# Reading a Minibinder Interface on a Bacterial Toxin 35 Domain

The target is a Bacterial toxin 35 domain-containing protein from Bacillota, and the binder is a 65-residue minibinder.

Target sequence: MPSSKVHDAIGKLNSNQIKHIINGSKKSNHQWEKLVPDKNWGKIKEIIIDVMHNGADIPYKSVSSRVKMVNGQLVQVTYKKLPDGTIRISDAWVK

Starting binder sequence: MTEDEANRLLRHIMRGSARQRAMMLEAIDKGEMTLGNFSAAIIKVYADSGQTPEEALAEIEAEEQ

Predicted starting complex, target first:
């Protein structure tokens, strides 16, 4: 995964998308405190970048996905590859 | 198994046969995945095809030469 495309995808996340990644939903806690006790976005962002660069591609529903074991926890990132080749990150969590 | 080895093996499994991919995906989907459970799943995937993780790592290293 090209570094510039991953960096651009992170930069396009708005505050609502970032809050969803950090906290998840009522039905699905994203469990980021297992890796980042204070849920600092800067540190979570670095983990997402690592997973996008070094993770394994796995199928996941209707989107693309990568997973990687990070400090003893499995992290999953979902994304879409747009027709022009750009990347849009949709979600990320600790499994 | 080290975390780096486990991640290298996961990438190798996901490039492998449909059966290996299906077994690994089923394990990942079953729930909480710590390094211990993850390593055990990887060992099981390779054992099903008569291979050890050590043999698989040797193949990966040879391909990188």
């Amino acid at each position: 995964m090209p570094s510039s495309k991953v960096h651009d995808a992170i930069g396009k996340l708005n505050s609502n998308q970032i809050k969803h990644i950090i906290n998840g939903s009522k039905k699905s806690n994203h469990q980021w405190e297992k890796l980042v006790p204070d849920k600092n976005w800067g540190k979570i962002k670095e983990i997402i970048i690592d997973v996008m660069h070094n993770g394994a591609d796995i199928p996941y529903k209707s989107v693309s996905s990568r997973v990687k074991m990070v400090n003893g926890q499995l992290v999953q990132v979902t994304y879409k590859k747009l027709p022009d080749g750009t990347i849009r990150i949709s979600d990320a969590w600790v499994k | 198994m080290t975390e780096d080895e486990a991640n290298r093996l996961l990438r190798h499994i996901m490039r492998g046969s449909a059966r290996q991919r299906a077994m690994m995906l089923e394990a990942i989907d079953k729930g909480e995945m710590t390094l211990g459970n993850f390593s055990a799943a990887i060992i099981k995937v390779y054992a099903d095809s008569g291979q050890t993780p050590e043999e698989a790592l040797a193949e990966i290293e040879a391909e990188e030469q």

The site on the target combines strand residues (Ala56 to Ile58, Val67 to Val70, Gln73 and Leu74) with loop residues (Gly55, Pro59, Asn71, Gly72 and Lys95). It offers greasy side chains such as Ile58, Met69 and Leu74, alongside exposed backbone that can form hydrogen bonds.

The starting binder meets it with three helices and a loop. On helix 1, the side chains of Glu3 and Asn7 hydrogen-bond to target backbone, at Asn71 and Gly72 and at Met69 respectively. Arg11 does the same at the target's Asn54, while Leu10 and Met14 add packing. Helix 2 contributes Leu25 and Ile28. In the loop that follows, Glu32 forms a salt bridge with the target's Lys34, and Met33 pairs backbone to backbone with the target's Leu74. Helix 3 brings Leu35 and Phe38.

Everything here is computed, not measured: the structures are models, and each mutation is judged by how confidently a prediction model places the two proteins together. Each round mutates the parent sequence, meaning the best-scoring design so far.

## 1. Asn7Gly

The first mutation, Asn7Gly on helix 1, scores far below the parent sequence, which stays unchanged. In the parent, Asn7 packs against the target's Lys68 and Met69, and its side chain hydrogen-bonds to the backbone of Met69. Glycine has no side chain to do either, and position 7 loses all steady contact with the target. The modelled binder also shifts, and Glu3, Arg11 and Ile28 each lose part of their packing. The likely reason is the missing polar side chain.

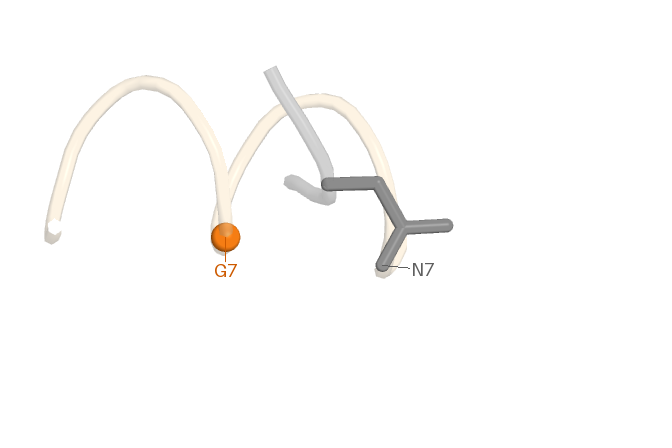
Close-up of Asn7Gly, with the old binder laid onto the new pose, the old side chain in gray and the new residue in orange; no target residue, which would be blue, is close enough to be drawn. Only one of the repeated predictions is pictured each time, with dashes for its possible hydrogen bonds; the text goes by what most predictions agree on, which may be fewer bonds.

## 2. Arg11Asp, His12Arg and Phe38Ile

This round combines Arg11Asp and His12Arg on helix 1 with Phe38Ile on helix 3, and the trio scores above the parent sequence. All three mutations carry forward. Arg11 gives up its hydrogen bond to the backbone of the target's Asn54 and its packing on Gly55; Asp11 keeps only the contact with Ala56. Position 12 has no steady contact before or after. At position 38, isoleucine still packs on the target's Met69 but no longer on Leu74. On paper the interface loses contacts, so the contacts do not explain the gain, and nothing here shows which of the three mutations is responsible.

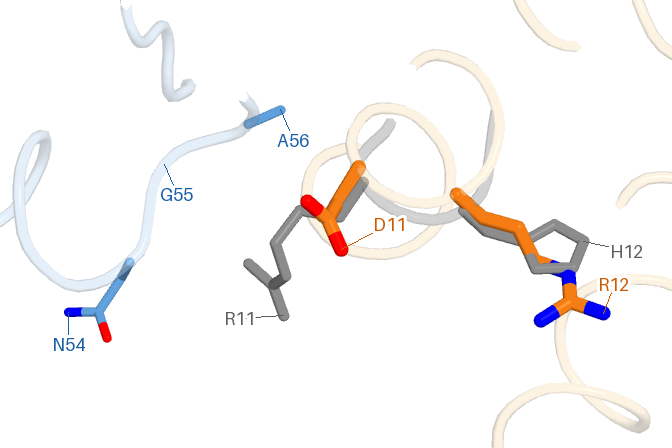
Close-up of Arg11Asp and His12Arg, with the target's Asn54, Gly55 and Ala56.

## 3. Leu25Met

Leu25Met, on helix 2, scores level with the parent sequence, and leucine is retained. Leu25 packs on the target's Ile58 and Pro59, and methionine covers the same two residues. Both side chains are flexible, greasy and similar in size, which probably explains why the swap changes so little.

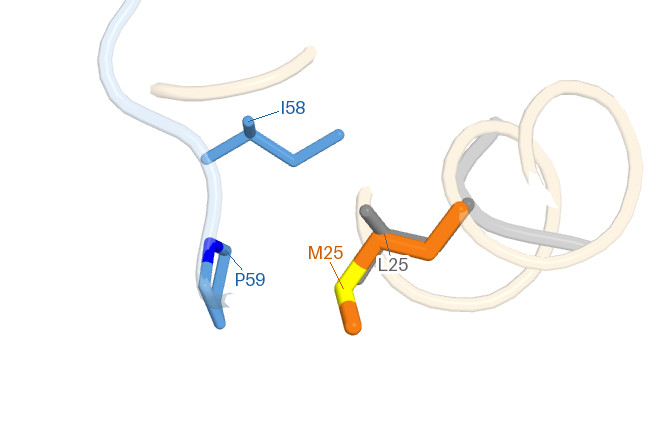
Close-up of Leu25Met, with the target's Ile58 and Pro59.

## 4. Ile38Leu

Ile38Leu revisits helix 3 and scores above the parent sequence, so leucine enters the parent. The two residues are isomers, equally greasy but branched differently, and both pack on the target's Met69. The differences appear nearby: Asn7 regains its packing on the target's Lys68, and Leu35 now packs on Met69. A plausible inference is that leucine's shape suits the surroundings of Met69 better.

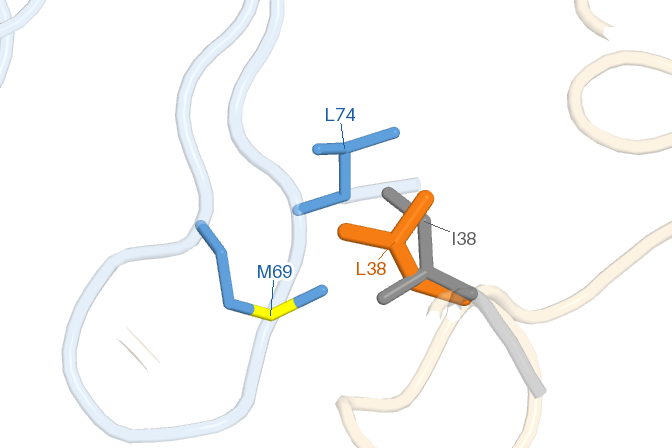
Close-up of Ile38Leu, with the target's Met69 and Leu74.

## 5. Gly16Ser

Gly16Ser falls in the loop between helices 1 and 2 and scores about the same as the parent sequence, which is kept. Neither glycine nor serine has steady contact with the target. A small polar side chain pointing at no partner would be expected to matter little.

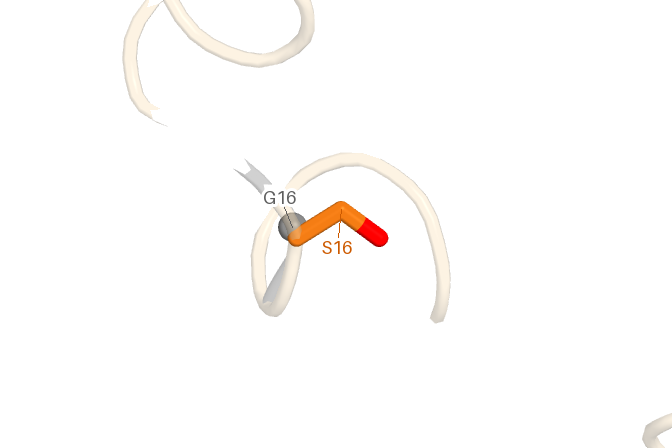
Close-up of Gly16Ser, where no target residue is close enough to be drawn.

## 6. Asn7Val

Asn7Val returns to helix 1 and scores far below the parent sequence, so asparagine stays. In the parent, Asn7 packs on the target's Lys68 and Met69 and hydrogen-bonds to the backbone of Met69. With valine, the model no longer commits to a placement of the binder, so new contacts cannot be read. Valine offers bulk but no polar group, which suggests that greasy packing cannot replace the lost hydrogen bond.

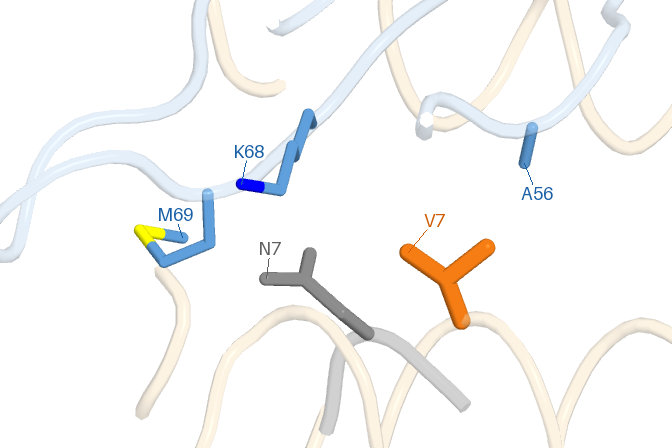
Close-up of Asn7Val, laid onto the earlier design's pose, with the target's Ala56, Lys68 and Met69.

## 7. Glu3Thr, Met14Tyr and Met33Asn

Glu3Thr and Met14Tyr on helix 1 join Met33Asn in the loop before helix 3, and together they score far below the parent sequence. None is kept. Three contact points change at once: Glu3, which packs on the target's Met69 and Val70 and hydrogen-bonds to the backbone of Asn71 and Gly72; Met14, which packs on Ile58; and Met33, which packs on Leu74 and pairs with its backbone. The variant has no trustworthy modelled pose, so the damage cannot be assigned to any one of them.

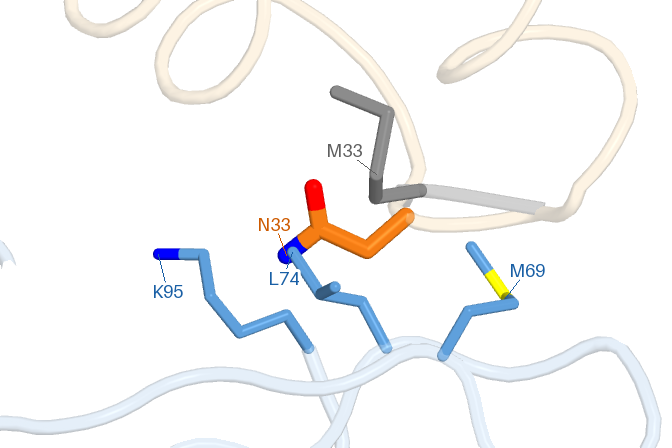
Close-up of Met33Asn, laid onto the earlier design's pose, with the target's Met69, Leu74 and Lys95.

## 8. Glu3Tyr

Glu3Tyr, tested alone, scores far below the parent sequence, and glutamate remains. Tyrosine exchanges a negatively charged side chain for a large aromatic one at the spot where Glu3 hydrogen-bonds to the backbone of the target's Asn71 and Gly72. The predicted complex loses its definition, so what tyrosine touches is unknown. Losing the carboxylate is a reasonable suspect, though added bulk may contribute.

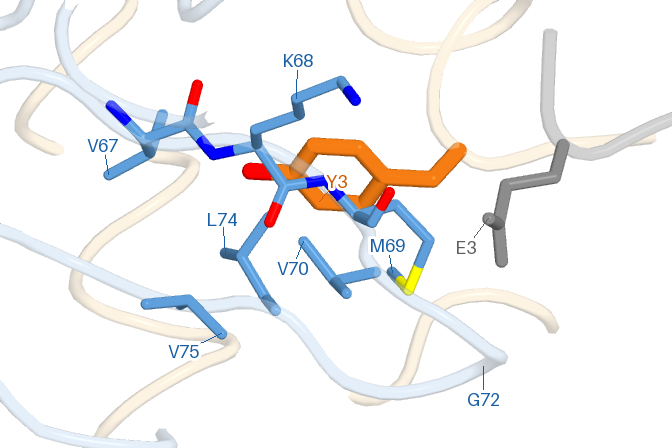
Close-up of Glu3Tyr, laid onto the earlier design's pose, with the target's Val67, Lys68, Met69, Val70, Gly72, Leu74 and Val75.

## 9. Asn7Leu

Asn7Leu scores far below the parent sequence, which is unchanged. Leucine is close to asparagine in size but entirely greasy, so it cannot make the side-chain hydrogen bond to the backbone of the target's Met69. Again the model finds no placement it trusts. With glycine, valine and leucine all failing to hold the score, polarity at position 7 looks more important than bulk.

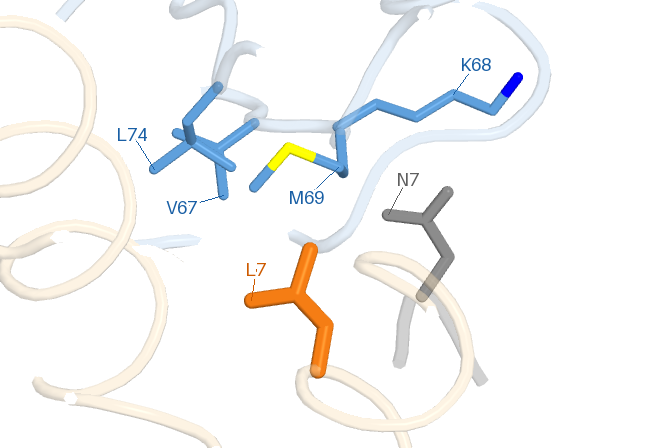
Close-up of Asn7Leu, laid onto the earlier design's pose, with the target's Val67, Lys68, Met69 and Leu74.

## 10. Leu25Val

Leu25Val trims the helix 2 contact and scores level with the parent sequence, so leucine stays. Valine is smaller, yet it still packs on the target's Ile58 and Pro59. Like methionine before it, it keeps a greasy surface against these two residues, which is probably what this position requires.

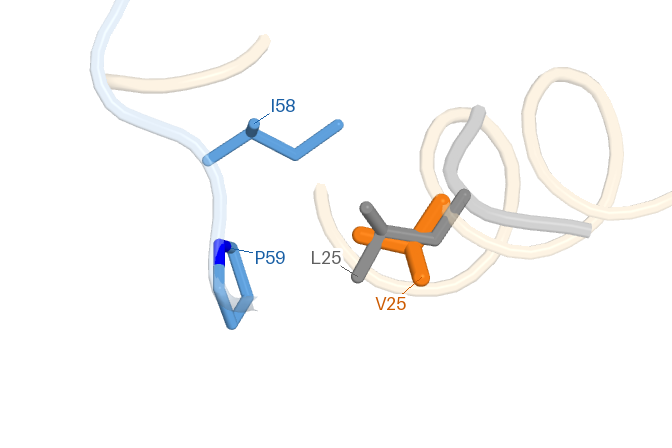
Close-up of Leu25Val, with the target's Ile58 and Pro59.

## 11. Leu25Tyr, Glu32Met and Leu35Glu

Leu25Tyr on helix 2, Glu32Met in the loop and Leu35Glu on helix 3 together score below the parent sequence, and all three are dropped. Tyr25 still packs on the target's Ile58 and Pro59, and Ile28 gains packing on Ile58. Met32, being uncharged, loses the salt bridge with the target's Lys34. Glu35 keeps its backbone pairing with Gly72 but loses its packing on Met69. The losses at positions 32 and 35 may both matter, but the round cannot separate them.

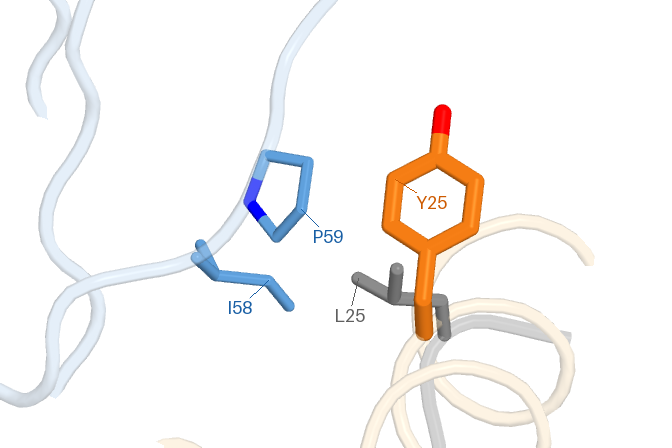
Close-up of Leu25Tyr, with the target's Ile58 and Pro59.

## 12. Asp29Leu

Asp29Leu, on helix 2, scores far below the parent sequence, so aspartate remains. Asp29 has no steady contact with the target, and the variant yields no reliable pose. The contacts therefore do not explain this large drop. What it does show is that a residue outside the interface can still matter to the prediction.

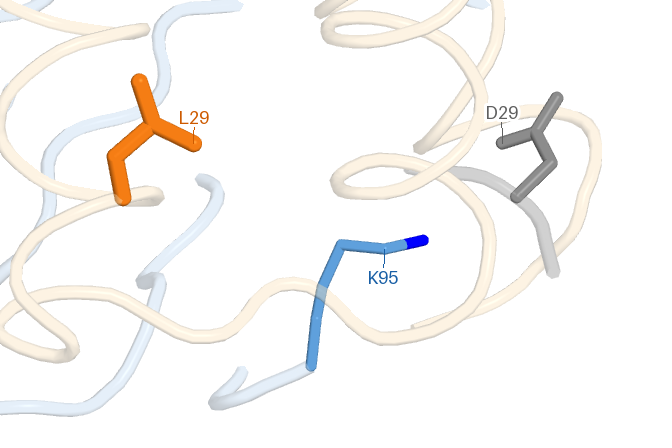
Close-up of Asp29Leu, laid onto the earlier design's pose, with the target's Lys95.

## 13. Glu3Met

Glu3Met scores below the parent sequence, and glutamate is kept. This time the pose is readable: Met3 packs on the target's Met69, Val70 and Asn71, so the greasy contact is fully maintained. What disappears is the side-chain hydrogen bonding to the backbone of Asn71 and Gly72, the likeliest cause of the drop.

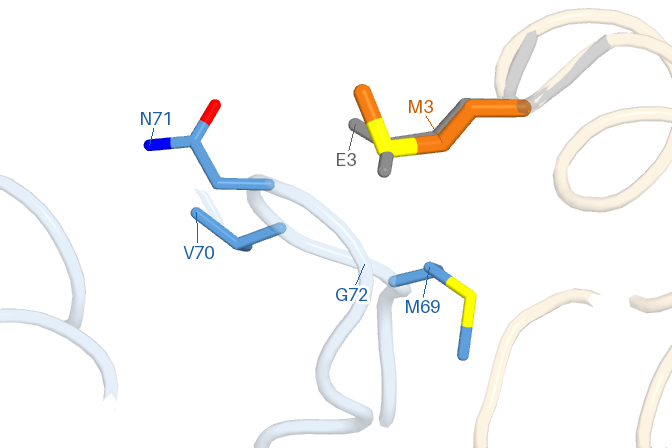
Close-up of Glu3Met, with the target's Met69, Val70, Asn71 and Gly72.

## 14. Glu3Val

Glu3Val also scores below the parent sequence, which stands. Valine is shorter than methionine and packs only on the target's Met69, leaving Val70 uncovered. It has no polar group for the backbone of Asn71 and Gly72 either, and that shared deficit fits the result.

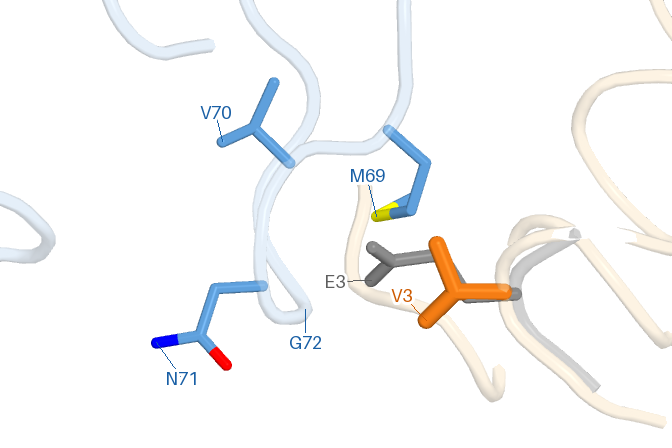
Close-up of Glu3Val, with the target's Met69, Val70, Asn71 and Gly72.

## 15. Glu3Ser

Glu3Ser scores far below the parent sequence, so Glu3 stays in place. Serine is polar, but it is small and uncharged. It keeps only marginal contact with the target's Met69 and Gly72, and Ile28 loses its packing on Leu74. Polarity alone seems insufficient here; the side chain probably also needs glutamate's length.

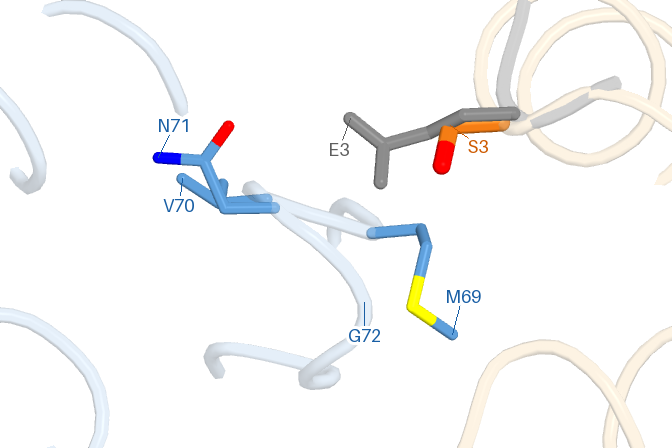
Close-up of Glu3Ser, with the target's Met69, Val70, Asn71 and Gly72.

## 16. Glu32Asp

Glu32Asp, in the loop before helix 3, scores above the parent sequence and is carried forward. The salt bridge from Glu32 to the target's Lys34 is gone. In its place, the backbones of Asp32 and Met33 both hydrogen-bond with the backbone of the target's Lys95. Aspartate keeps the negative charge on a shorter side chain, which may suit this closer backbone pairing.

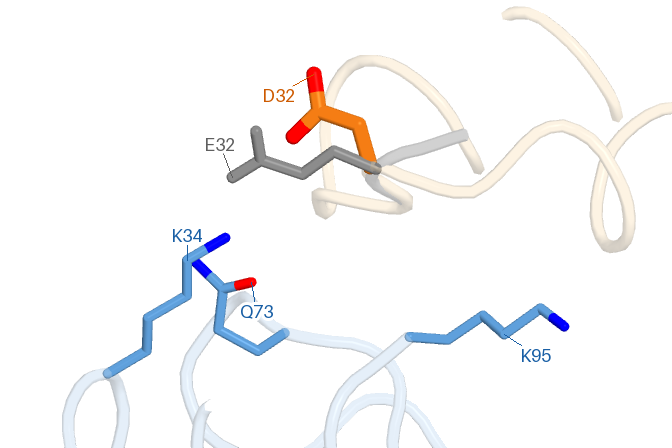
Close-up of Glu32Asp, with the target's Lys34, Gln73 and Lys95.

## The resulting design

The best design overall is the one from round 16. It carries Arg11Asp, His12Arg, Glu32Asp and Phe38Leu relative to the start, scores far above it, and has a confidently predicted interface.

Final binder sequence: MTEDEANRLLDRIMRGSARQRAMMLEAIDKGDMTLGNLSAAIIKVYADSGQTPEEALAEIEAEEQ

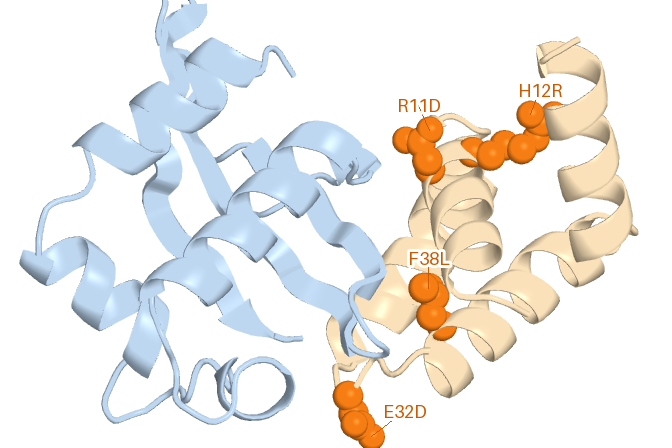
The whole final complex, with the target in pale blue, the binder in pale orange and the side chains that differ from the start as orange spheres.

## What this target wants from a binder

The predictions favor a polar anchor on helix 1. Position 3 wants a long, negatively charged side chain that reaches the backbone of the target's Asn71 and Gly72; every replacement tried alone lowers the score, whether greasy, aromatic or small and polar. Position 7 wants asparagine, hydrogen-bonded to the backbone of Met69, and glycine, valine and leucine all cost heavily.

Around that anchor, greasy side chains serve best. Position 25 accepts leucine, methionine or valine against Ile58 and Pro59, while tyrosine was tested only in company. Position 38 favors leucine over isoleucine against Met69. In the loop, aspartate at position 32 is preferred to glutamate, alongside backbone pairing with Lys95.

Some lessons stay tentative. Changes at positions 14, 33 and 35 were tried only in groups that scored lower, so keeping Met14, Met33 and Leu35 is the cautious choice. The benefit of Asp11 and Arg12 likewise comes from a group. Finally, avoid a greasy residue at position 29, even though Asp29 does not touch the target.